# Changing a minibinder against a Rieske domain-containing protein

The target is a Rieske domain-containing protein.

Target sequence: MSGRYRLTSVETVENEGTWLFTVRDERDEDVEVLLVPCEDDEGGAVEAWVNSCTHEAQPLYREGVGAAVREGAVVCPKHGSMFDTCSGYCDNGPAAETTLPSVEISVEDGQVYLTDGDVRFLRAGPSEDDDDDDGPSSTSHLRL

Starting binder sequence: SERMRELRKELYLIYRRENYPEIPEEEFENIFDYHWDFYLERVAEGESEEDALEFFIRLLKIRLETEKERYLRRRRRRQ

Co-folded model of the target and the binder:
Amino acid sequence: MSGRYRLTSVETVENEGTWLFTVRDERDEDVEVLLVPCEDDEGGAVEAWVNSCTHEAQPLYREGVGAAVREGAVVCPKHGSMFDTCSGYCDNGPAAETTLPSVEISVEDGQVYLTDGDVRFLRAGPSEDDDDDDGPSSTSHLRL
Amino acid sequence: SERMRELRKELYLIYRRENYPEIPEEEFENIFDYHWDFYLERVAEGESEEDALEFFIRLLKIRLETEKERYLRRRRRRQ
């Protein structure tokens, strides 16, 4: 059934800088999606990008940590590849010449809706039980 | 080692008080630990400790500036 689901407001995405939600795709897998403001001249106020660097799949946004955004790009926390918030395109680092996958959304009257028929909304926030952090095992020289 | 992580984290908590007072201490520690884990991954994958540390410092700063801007946006809205 194609329809739409109200995710959040444009104002919320702009104030928070990023906004995370989780969908279930047609392969029955949970996928985290990150809403970001896009401030180009065409008024495409919000874009939706899959929360995974195209290089090694590390999250661009982590619950409790957030995401790094610089000069209109989301920055991968491992190698610094920058994904344009409006296009999802990366022109630098190990993820160069790739584009983040997206889901279909629409913006109407200041509200952001999920309109993608290939996914199903699960929740605002991260996928459940996803905490695959490994413990550290090496040392470093201290610099600040 | 966990000793080196904690030592550098203590130095960064001092740095936080002067440069990022907007960011609560617990949130700052979460951000630090997340990026420190990537530093450790880069070293484990063969990158020199010096290069991996420079990358850690640069990426951590970008993330901290992002969070600071978020807090400043919230204050501007209240005027």
């Amino acid at each position: 059934m194609s329809g739409r689901y109200r995710l959040t407001s444009v104002e919320t995405v702009e104030n928070e800088g990023t906004w995370l939600f989780t969908v279930r795709d047609e392969r029955d897998e949970d996928v985290e999606v990150l809403l970001v403001p896009c401030e180009d001249d065409e008024g495409g106020a919000v874009e939706a990008w899959v929360n995974s660097c195209t290089h090694e799949a590390q999250p661009l946004y982590r619950e409790g940590v957030g995401a790094a955004v610089r000069e209109g790009a989301v920055v991968c926390p491992k190698h610094g590849s920058m994904f344009d918030t409006c296009s999802g395109y990366c022109d630098n680092g190990p993820a160069a010449e790739t584009t983040l996958p997206s889901v279909e959304i629409s913006v109407e009257d200041g509200q952001v809706y999920l309109t993608d028929g290939d996914v199903r909304f699960l929740r605002a926030g991260p996928s459940e039980d996803d905490d695959d952090d490994d413990g550290p095992s090496s040392t470093s020289h201290l610099r600040l | 080692s966990e000793r080196m992580r904690e030592l550098r984290k203590e130095l960064y908590l001092i740095y936080r008080r002067e440069n990022y007072p907007e960011i609560p201490e617990e949130e700052f520690e979460n951000i630090f630990d997340y990026h420190w884990d990537f530093y450790l991954e880069r070293v484990a994958e063969g990158e020199s400790e010096e290069d991996a540390l420079e990358f850690f410092i640069r990426l951590l700063k970008i993330r901290l500036e992002t969070e600071k801007e978020r807090y400043l946006r919230r204050r501007r809205r209240r005027q």

All structures and outcomes here come from comparing computed models, and none is measured.

## R77->E

The first change reverses a charge near the end of the binder's third helix. The original arginine forms a salt bridge with target E11 and a hydrogen bond with target N15.

R77->E leaves predicted affinity about where it is, so the starting design stays. The glutamate loses both interactions and sits near the negative charge of target E11, while the binder shifts its position. That shift may offset the repulsion, or these outlying contacts may contribute little.

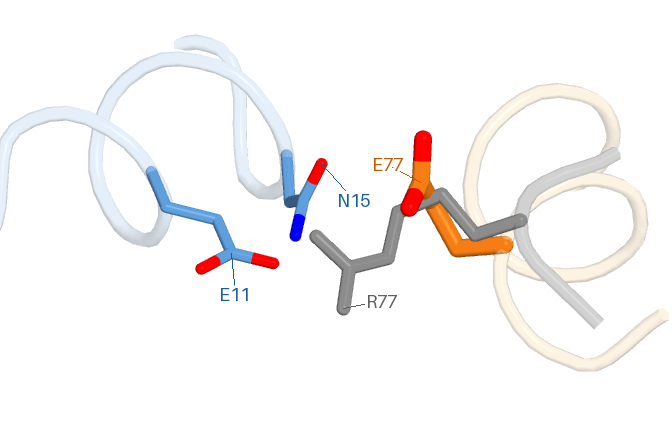
Binder R77->E beside target E11 and N15, with the old side chain in gray, the new one in orange and target residues in blue. Dashes in these pictures mark polar contacts in a single prediction; the description keeps to bonds found in a majority of the models.

## Y15->E and T66->N

Binder Y15, in the first helix, has no consistent contact with the target. Binder T66, in the third, rests against target A68 and V69 and hydrogen-bonds to the V69 backbone.

This variant shows greatly improved predicted binding and becomes the best design so far, with both changes carried forward. N66 keeps the bond and contact with target V69 but leaves A68. The binder also resettles: its E45 gains a hydrogen bond to target H79 as its R42 loses one, and its F55 and L59 reach target P77 and V75, respectively. The new seating may explain the gain, but neither change can be credited alone.

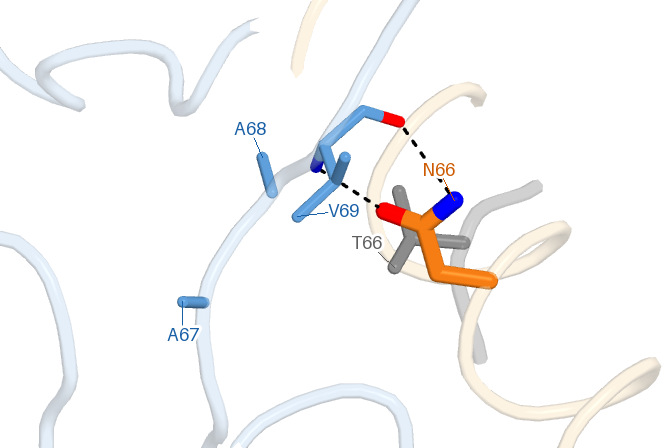
Binder T66->N with target A67, A68 and V69.

## R70->I

Binder R70, in the third helix, lies against target E16 and forms a salt bridge with it. Isoleucine replaces that charge with a branched hydrocarbon.

The prediction is essentially no change in binding, and R70 stays. I70 still touches target E16, but the salt bridge is gone, as is the one between binder R77 and target E11. Charge pairing at this end of the helix seems to add little.

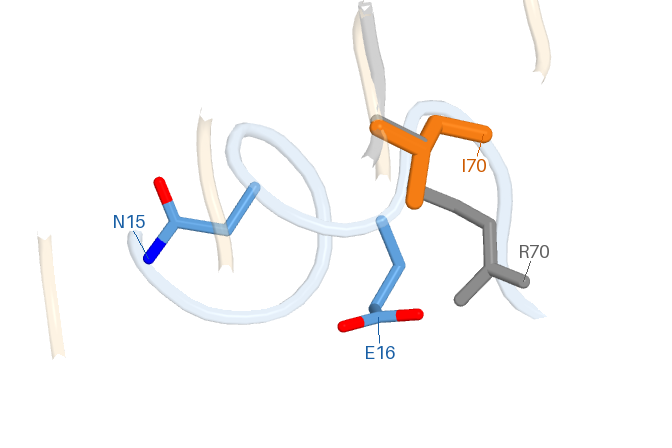
Binder R70->I near target N15 and E16.

## F55->V

The ring of binder F55, in the third helix, covers a stretch of the target formed by P77, K78, H79 and G80. Valine is also hydrophobic, but much smaller.

The computed verdict is a loss. V55 only grazes target K78. Binder L59 picks up target H79 and G80 but gives up V75, and binder E45 loses its hydrogen bond to target H79. Valine is probably too short to cover this surface.

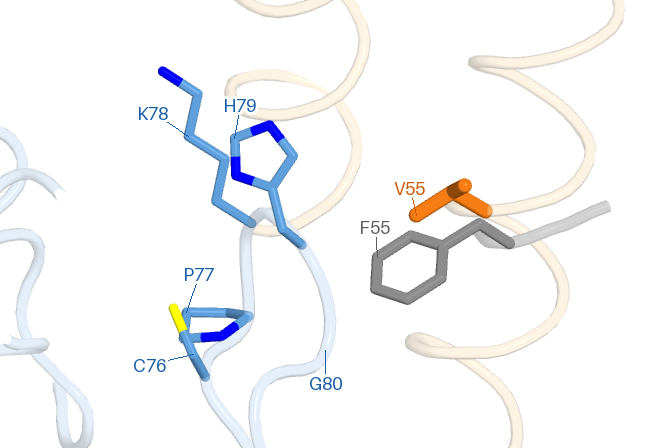
Binder F55->V facing target C76 through G80.

## N30->S and E45->K

Both changes fall in the binder's second helix, where N30 just brushes target G64 and V65. Binder E45 forms a salt bridge with target K78 and a hydrogen bond with H79, although it also sits near the target's acidic E56.

This variant is expected to bind far more weakly than the best design so far. S30 makes the same faint contacts, while K45 loses both interactions and puts a positive charge beside target K78. The charge reversal is the likelier cause, though it is not tested alone.

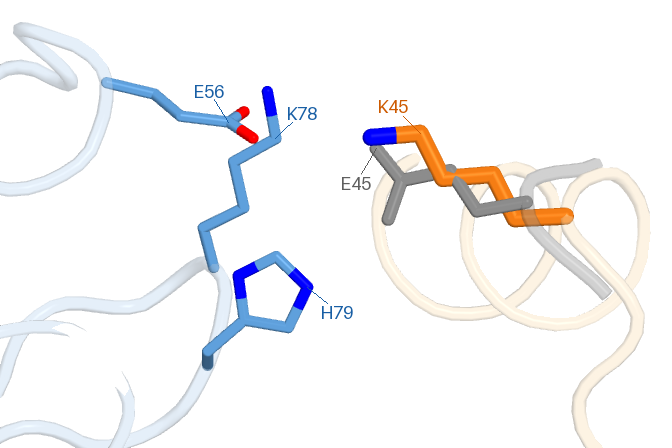
Binder E45->K among target E56, K78 and H79.

## R42->D and I62->L

Binder R42, in the second helix, hydrogen-bonds to the backbone of target K78 and leans on H79. Binder I62, in the third, touches target A68 and R70.

Together these changes sharply weaken predicted affinity. The binder cannot be placed reliably, so its new contacts are unknown. Aspartate cannot donate a hydrogen bond as arginine does, and leucine branches differently from isoleucine. Either difference could matter.

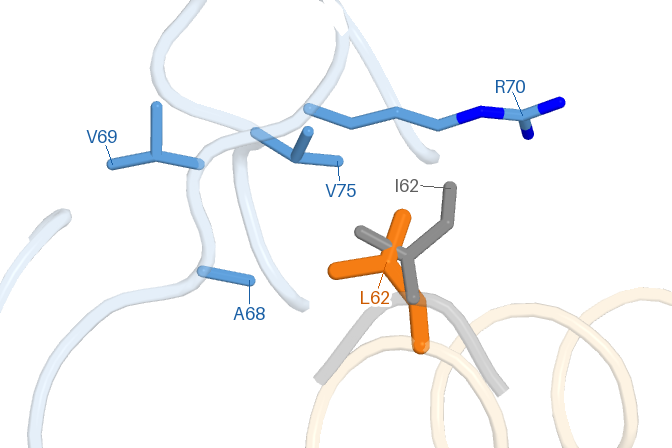
Binder I62->L with target A68, V69, R70 and V75.

## F55->W

Tryptophan puts a larger ring system where binder F55 spans target P77 through G80.

The variant shows reduced binding in the prediction. W55 keeps target H79 and G80 but loses P77 and K78, and the hydrogen bond from binder E45 to target H79 disappears. Since smaller and larger hydrophobic side chains both fall short, this site appears to favor the particular shape of phenylalanine.

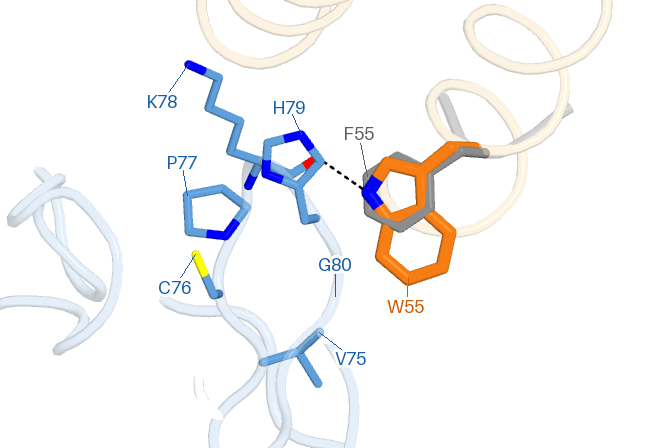
Binder F55->W alongside target V75 through G80.

## E27->D and E41->Y

In the binder's second helix, E27 makes only glancing contact with target G64, while E41 forms a salt bridge with target K78.

The result is a worse binder, as modelled. D27 has no lasting contact, and Y41 lies against target K78 and P136. Target K78 loses its salt bridges to both binder E41 and E45, along with its contact with binder F55. The tyrosine's added surface probably fails to repay those losses, although E27->D may contribute too.

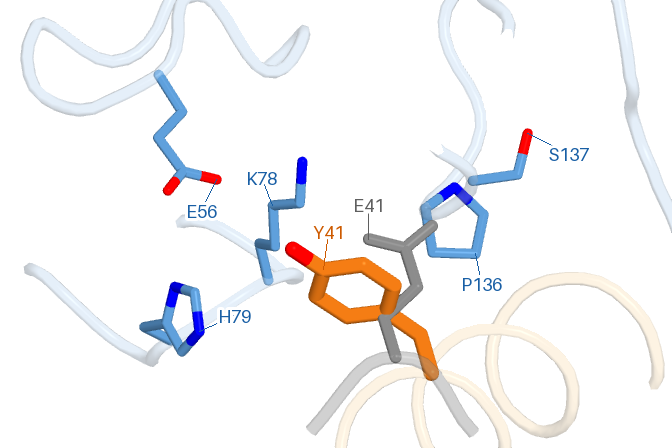
Binder E41->Y with target E56, K78, H79, P136 and S137.

## N30->T and I62->F

Binder N30 skims target G64 and V65, and binder I62 sits against target A68 and R70. The changes bring a branched side chain to the first site and an aromatic ring to the second.

The predicted verdict is a heavy loss, with no trustworthy arrangement of the complex. Phenylalanine may be too bulky here. Both variants that alter binder I62 fare badly, but each carries another change, so the case for isoleucine is only suggestive.

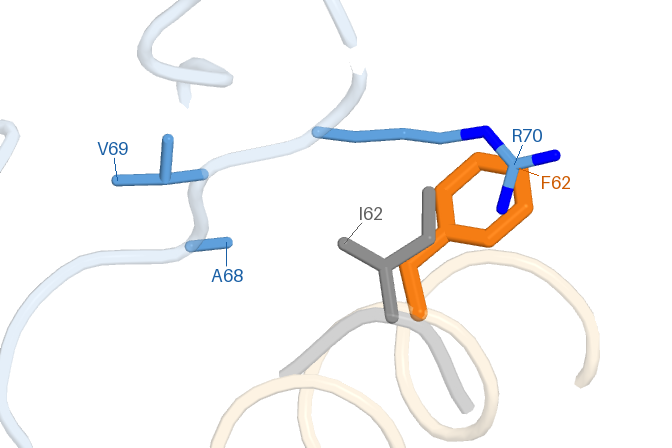
Binder I62->F with target A68, V69 and R70.

## Y34->W

Binder Y34, in the second helix, nestles against target R62, V65 and P77. Tryptophan swaps its phenol for a broader double ring.

This variant is expected to bind more strongly than the best design so far and takes its place, so W34 is carried forward. The new ring keeps all three contacts and adds target P59. Covering more of these loops likely outweighs the one loss, the hydrogen bond between binder E45 and target H79. Proline's flat, nonpolar face is often a good partner for an aromatic ring.

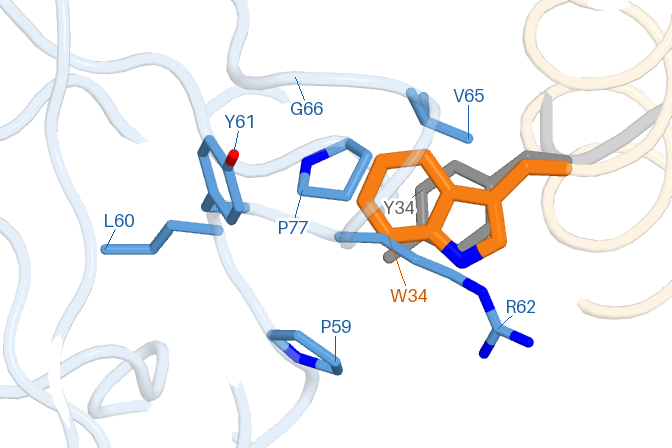
Binder Y34->W with target residues including P59, R62, V65 and P77.

## F38->D and L59->I

Binder F38, one helical turn from W34, contacts target Q58, P77 and K78. Binder L59, in the third helix, touches target V75 and P77.

The pair greatly lowers predicted affinity. I59 keeps both of leucine's partners. D38 forms salt bridges with target R62 and K78 but leaves Q58 and P77. Binder W34 also loses target P59 and P77, and binder E45 loses its salt bridge. The new charge pairs apparently cannot replace the aromatic contacts.

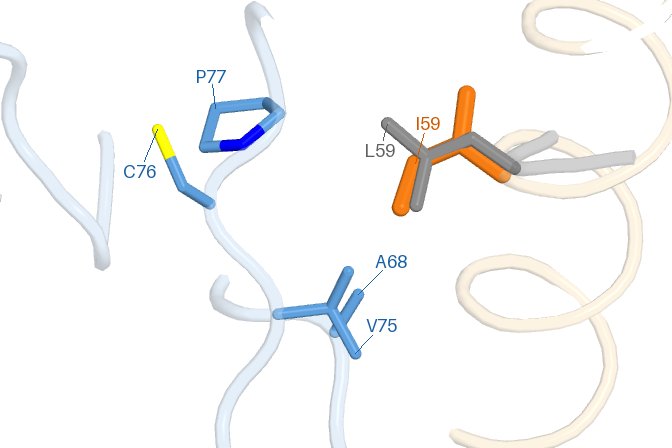
Binder L59->I beside target A68, V75, C76 and P77.

## E67->N

Binder E67 sits in the third helix without any regular partner on the target. Asparagine is shorter and uncharged.

The variant shows much poorer modelled binding. N67 gains a hydrogen bond to the backbone of target V65, and binder R63 gains one to that of target G66. However, binder F55 loses target P77 and K78, and binder L59 loses target V75. One reading is that the new bonds form at the expense of more valuable hydrophobic contacts.

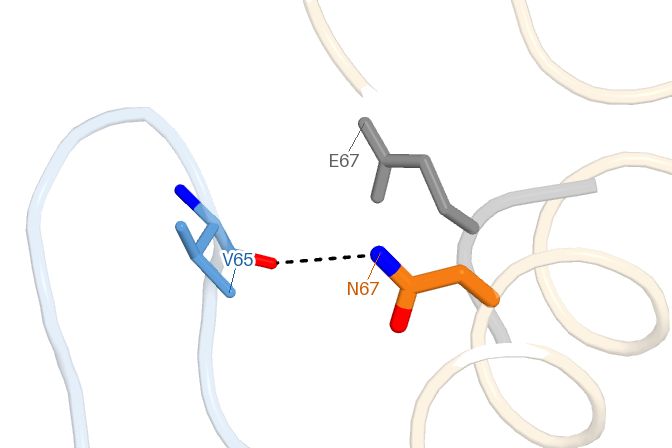
Binder E67->N next to target V65.

## F38->D

This time aspartate alone replaces binder F38, removing the ring that meets target Q58, P77 and K78.

The prediction is a far worse binder. D38 forms a salt bridge with target R62 but keeps none of the ring's contacts, and binder W34 again loses target P59 and P77. F38->D is therefore enough for a large loss without L59->I. The phenylalanine probably both covers the target and helps hold the neighboring tryptophan against it.

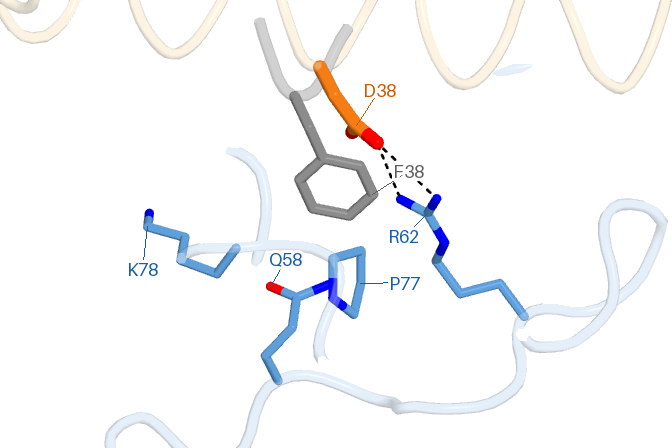
Binder F38->D among target Q58, R62, P77 and K78.

## F55->R

Arginine brings a flexible, positive side chain to the spot where binder F55 lies across target P77, K78, H79 and G80.

The computed verdict is a large loss, and no dependable binding position emerges. Losing the ring's fit while adding a positive charge near target K78 is a plausible cause. Phenylalanine now outperforms a small, a large and a charged replacement.

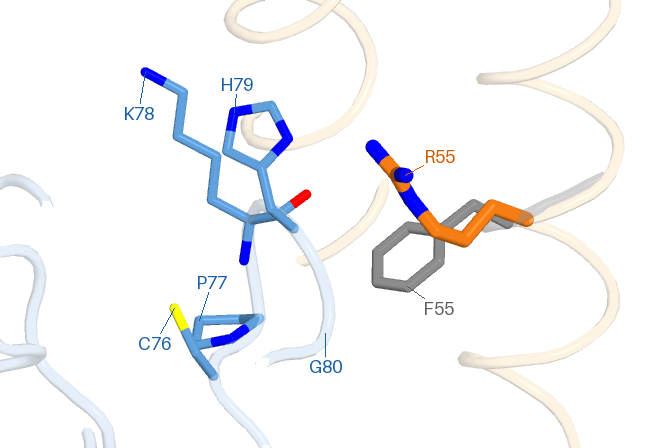
Binder F55->R laid onto the earlier design's pose, with target C76 through G80.

## R63->L

Binder R63, in the third helix, runs along target G66, A67 and A68 and hydrogen-bonds to the backbone at V65 and A67.

Weaker binding than the best design so far is expected. L63 touches the same three residues, but its side chain cannot make hydrogen bonds. Binder R73 also loses its bond to the backbone of target E14. The target loop's exposed backbone seems to reward a hydrogen-bond donor over simple contact.

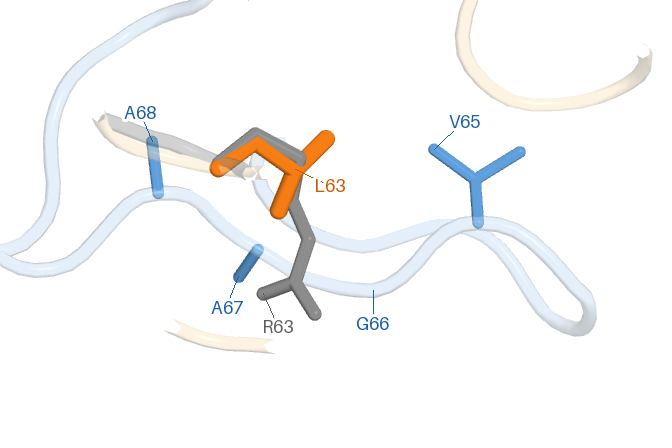
Binder R63->L along target V65, G66, A67 and A68.

## I23->V

Binder I23 lies in the loop between the first two helices and makes no persistent contact with the target. Valine trims it by one carbon.

I23->V weakens predicted affinity. V23 also stays clear of the target, and the contacts do not explain the result.

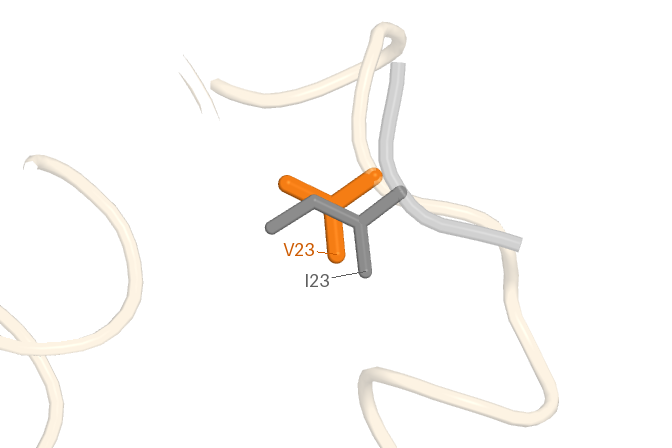
Binder I23->V, with no target residue close enough to be drawn.

## R42->N and F55->R

Binder R42 hydrogen-bonds to the backbone of target K78, and binder F55 covers target P77 through G80. This variant shortens the first and makes the second positive.

It shows greatly reduced predicted binding, and the binder's placement is too uncertain for contacts to be read. F55->R does the same alone, so the result says little about R42->N.

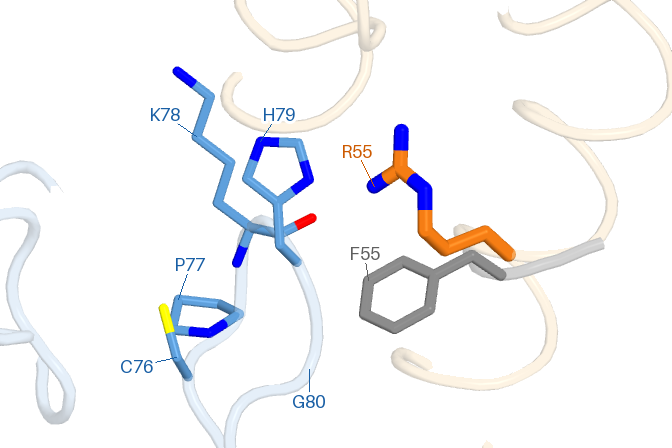
Binder F55->R from this variant, overlaid on the earlier design's pose beside target C76 through G80.

## R42->N and L59->I

Here asparagine replaces binder R42, with its bond to the target K78 backbone, and isoleucine replaces binder L59, which meets target V75 and P77.

Predicted binding is about unchanged, and the best design so far stays. N42 keeps the backbone bond, rests against target K78 and adds a hydrogen bond to H79. I59 holds target V75 and trades P77 for A68. Each seems to preserve its position's job, although opposing effects could be cancelling out.

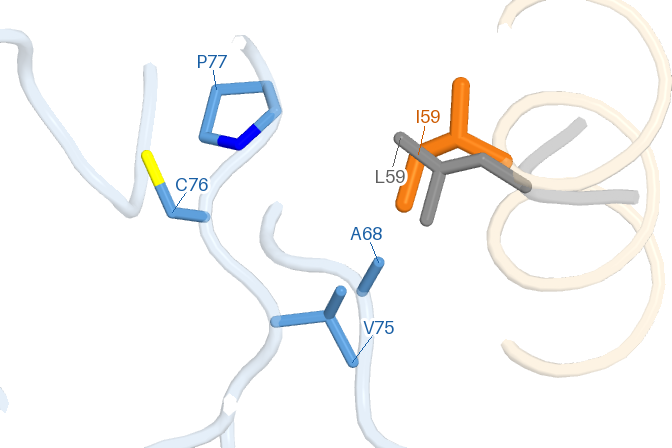
Binder L59->I from this variant, with target A68, V75, C76 and P77.

## The final design

The best design overall carries Y15->E, T66->N and Y34->W. It is predicted to bind far better than the start, and its interface is modelled with confidence.

Final sequence: SERMRELRKELYLIERRENYPEIPEEEFENIFDWHWDFYLERVAEGESEEDALEFFIRLLKIRLENEKERYLRRRRRRQ

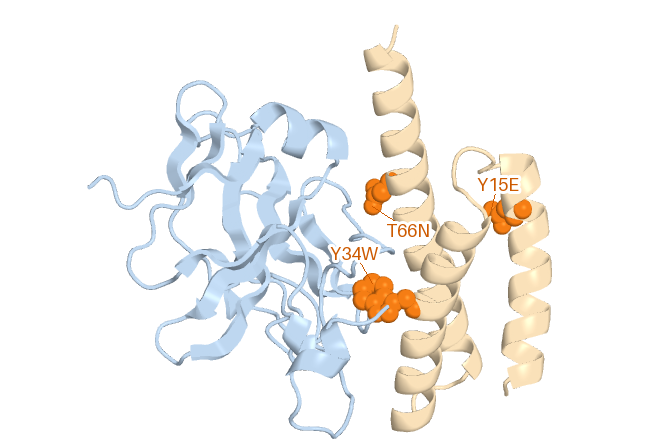
The whole final complex, with the target in pale blue, the binder in pale orange and side chains that differ from the start as orange spheres.

## What this target wants from a binder

The predictions favor well-fitted aromatic rings around target P77 and its neighbors: tryptophan at binder position 34 and phenylalanine at 38 and 55. An aliphatic side chain at binder position 59 covers target V75.

Polar contacts surround that patch. The favored binder has glutamates at 41 and 45 facing target K78, a hydrogen-bond donor at 42, and arginine at 63 for the backbone of target V65 and A67. It also has isoleucine at 62, and asparagine at 66 together with glutamate at 15. Apart from binder R63, these preferences rest on paired changes and are less certain. The salt bridges from binder R70 and R77 appear more dispensable.

The predictions argue against putting charges at binder positions 38 or 55, resizing the ring at 55, or facing target K78 with a positive side chain. They also favor keeping binder I23 and E67, even though neither steadily touches the target. Above all, they disfavor gaining a salt bridge or hydrogen bond at the cost of the aromatic contacts around target P77.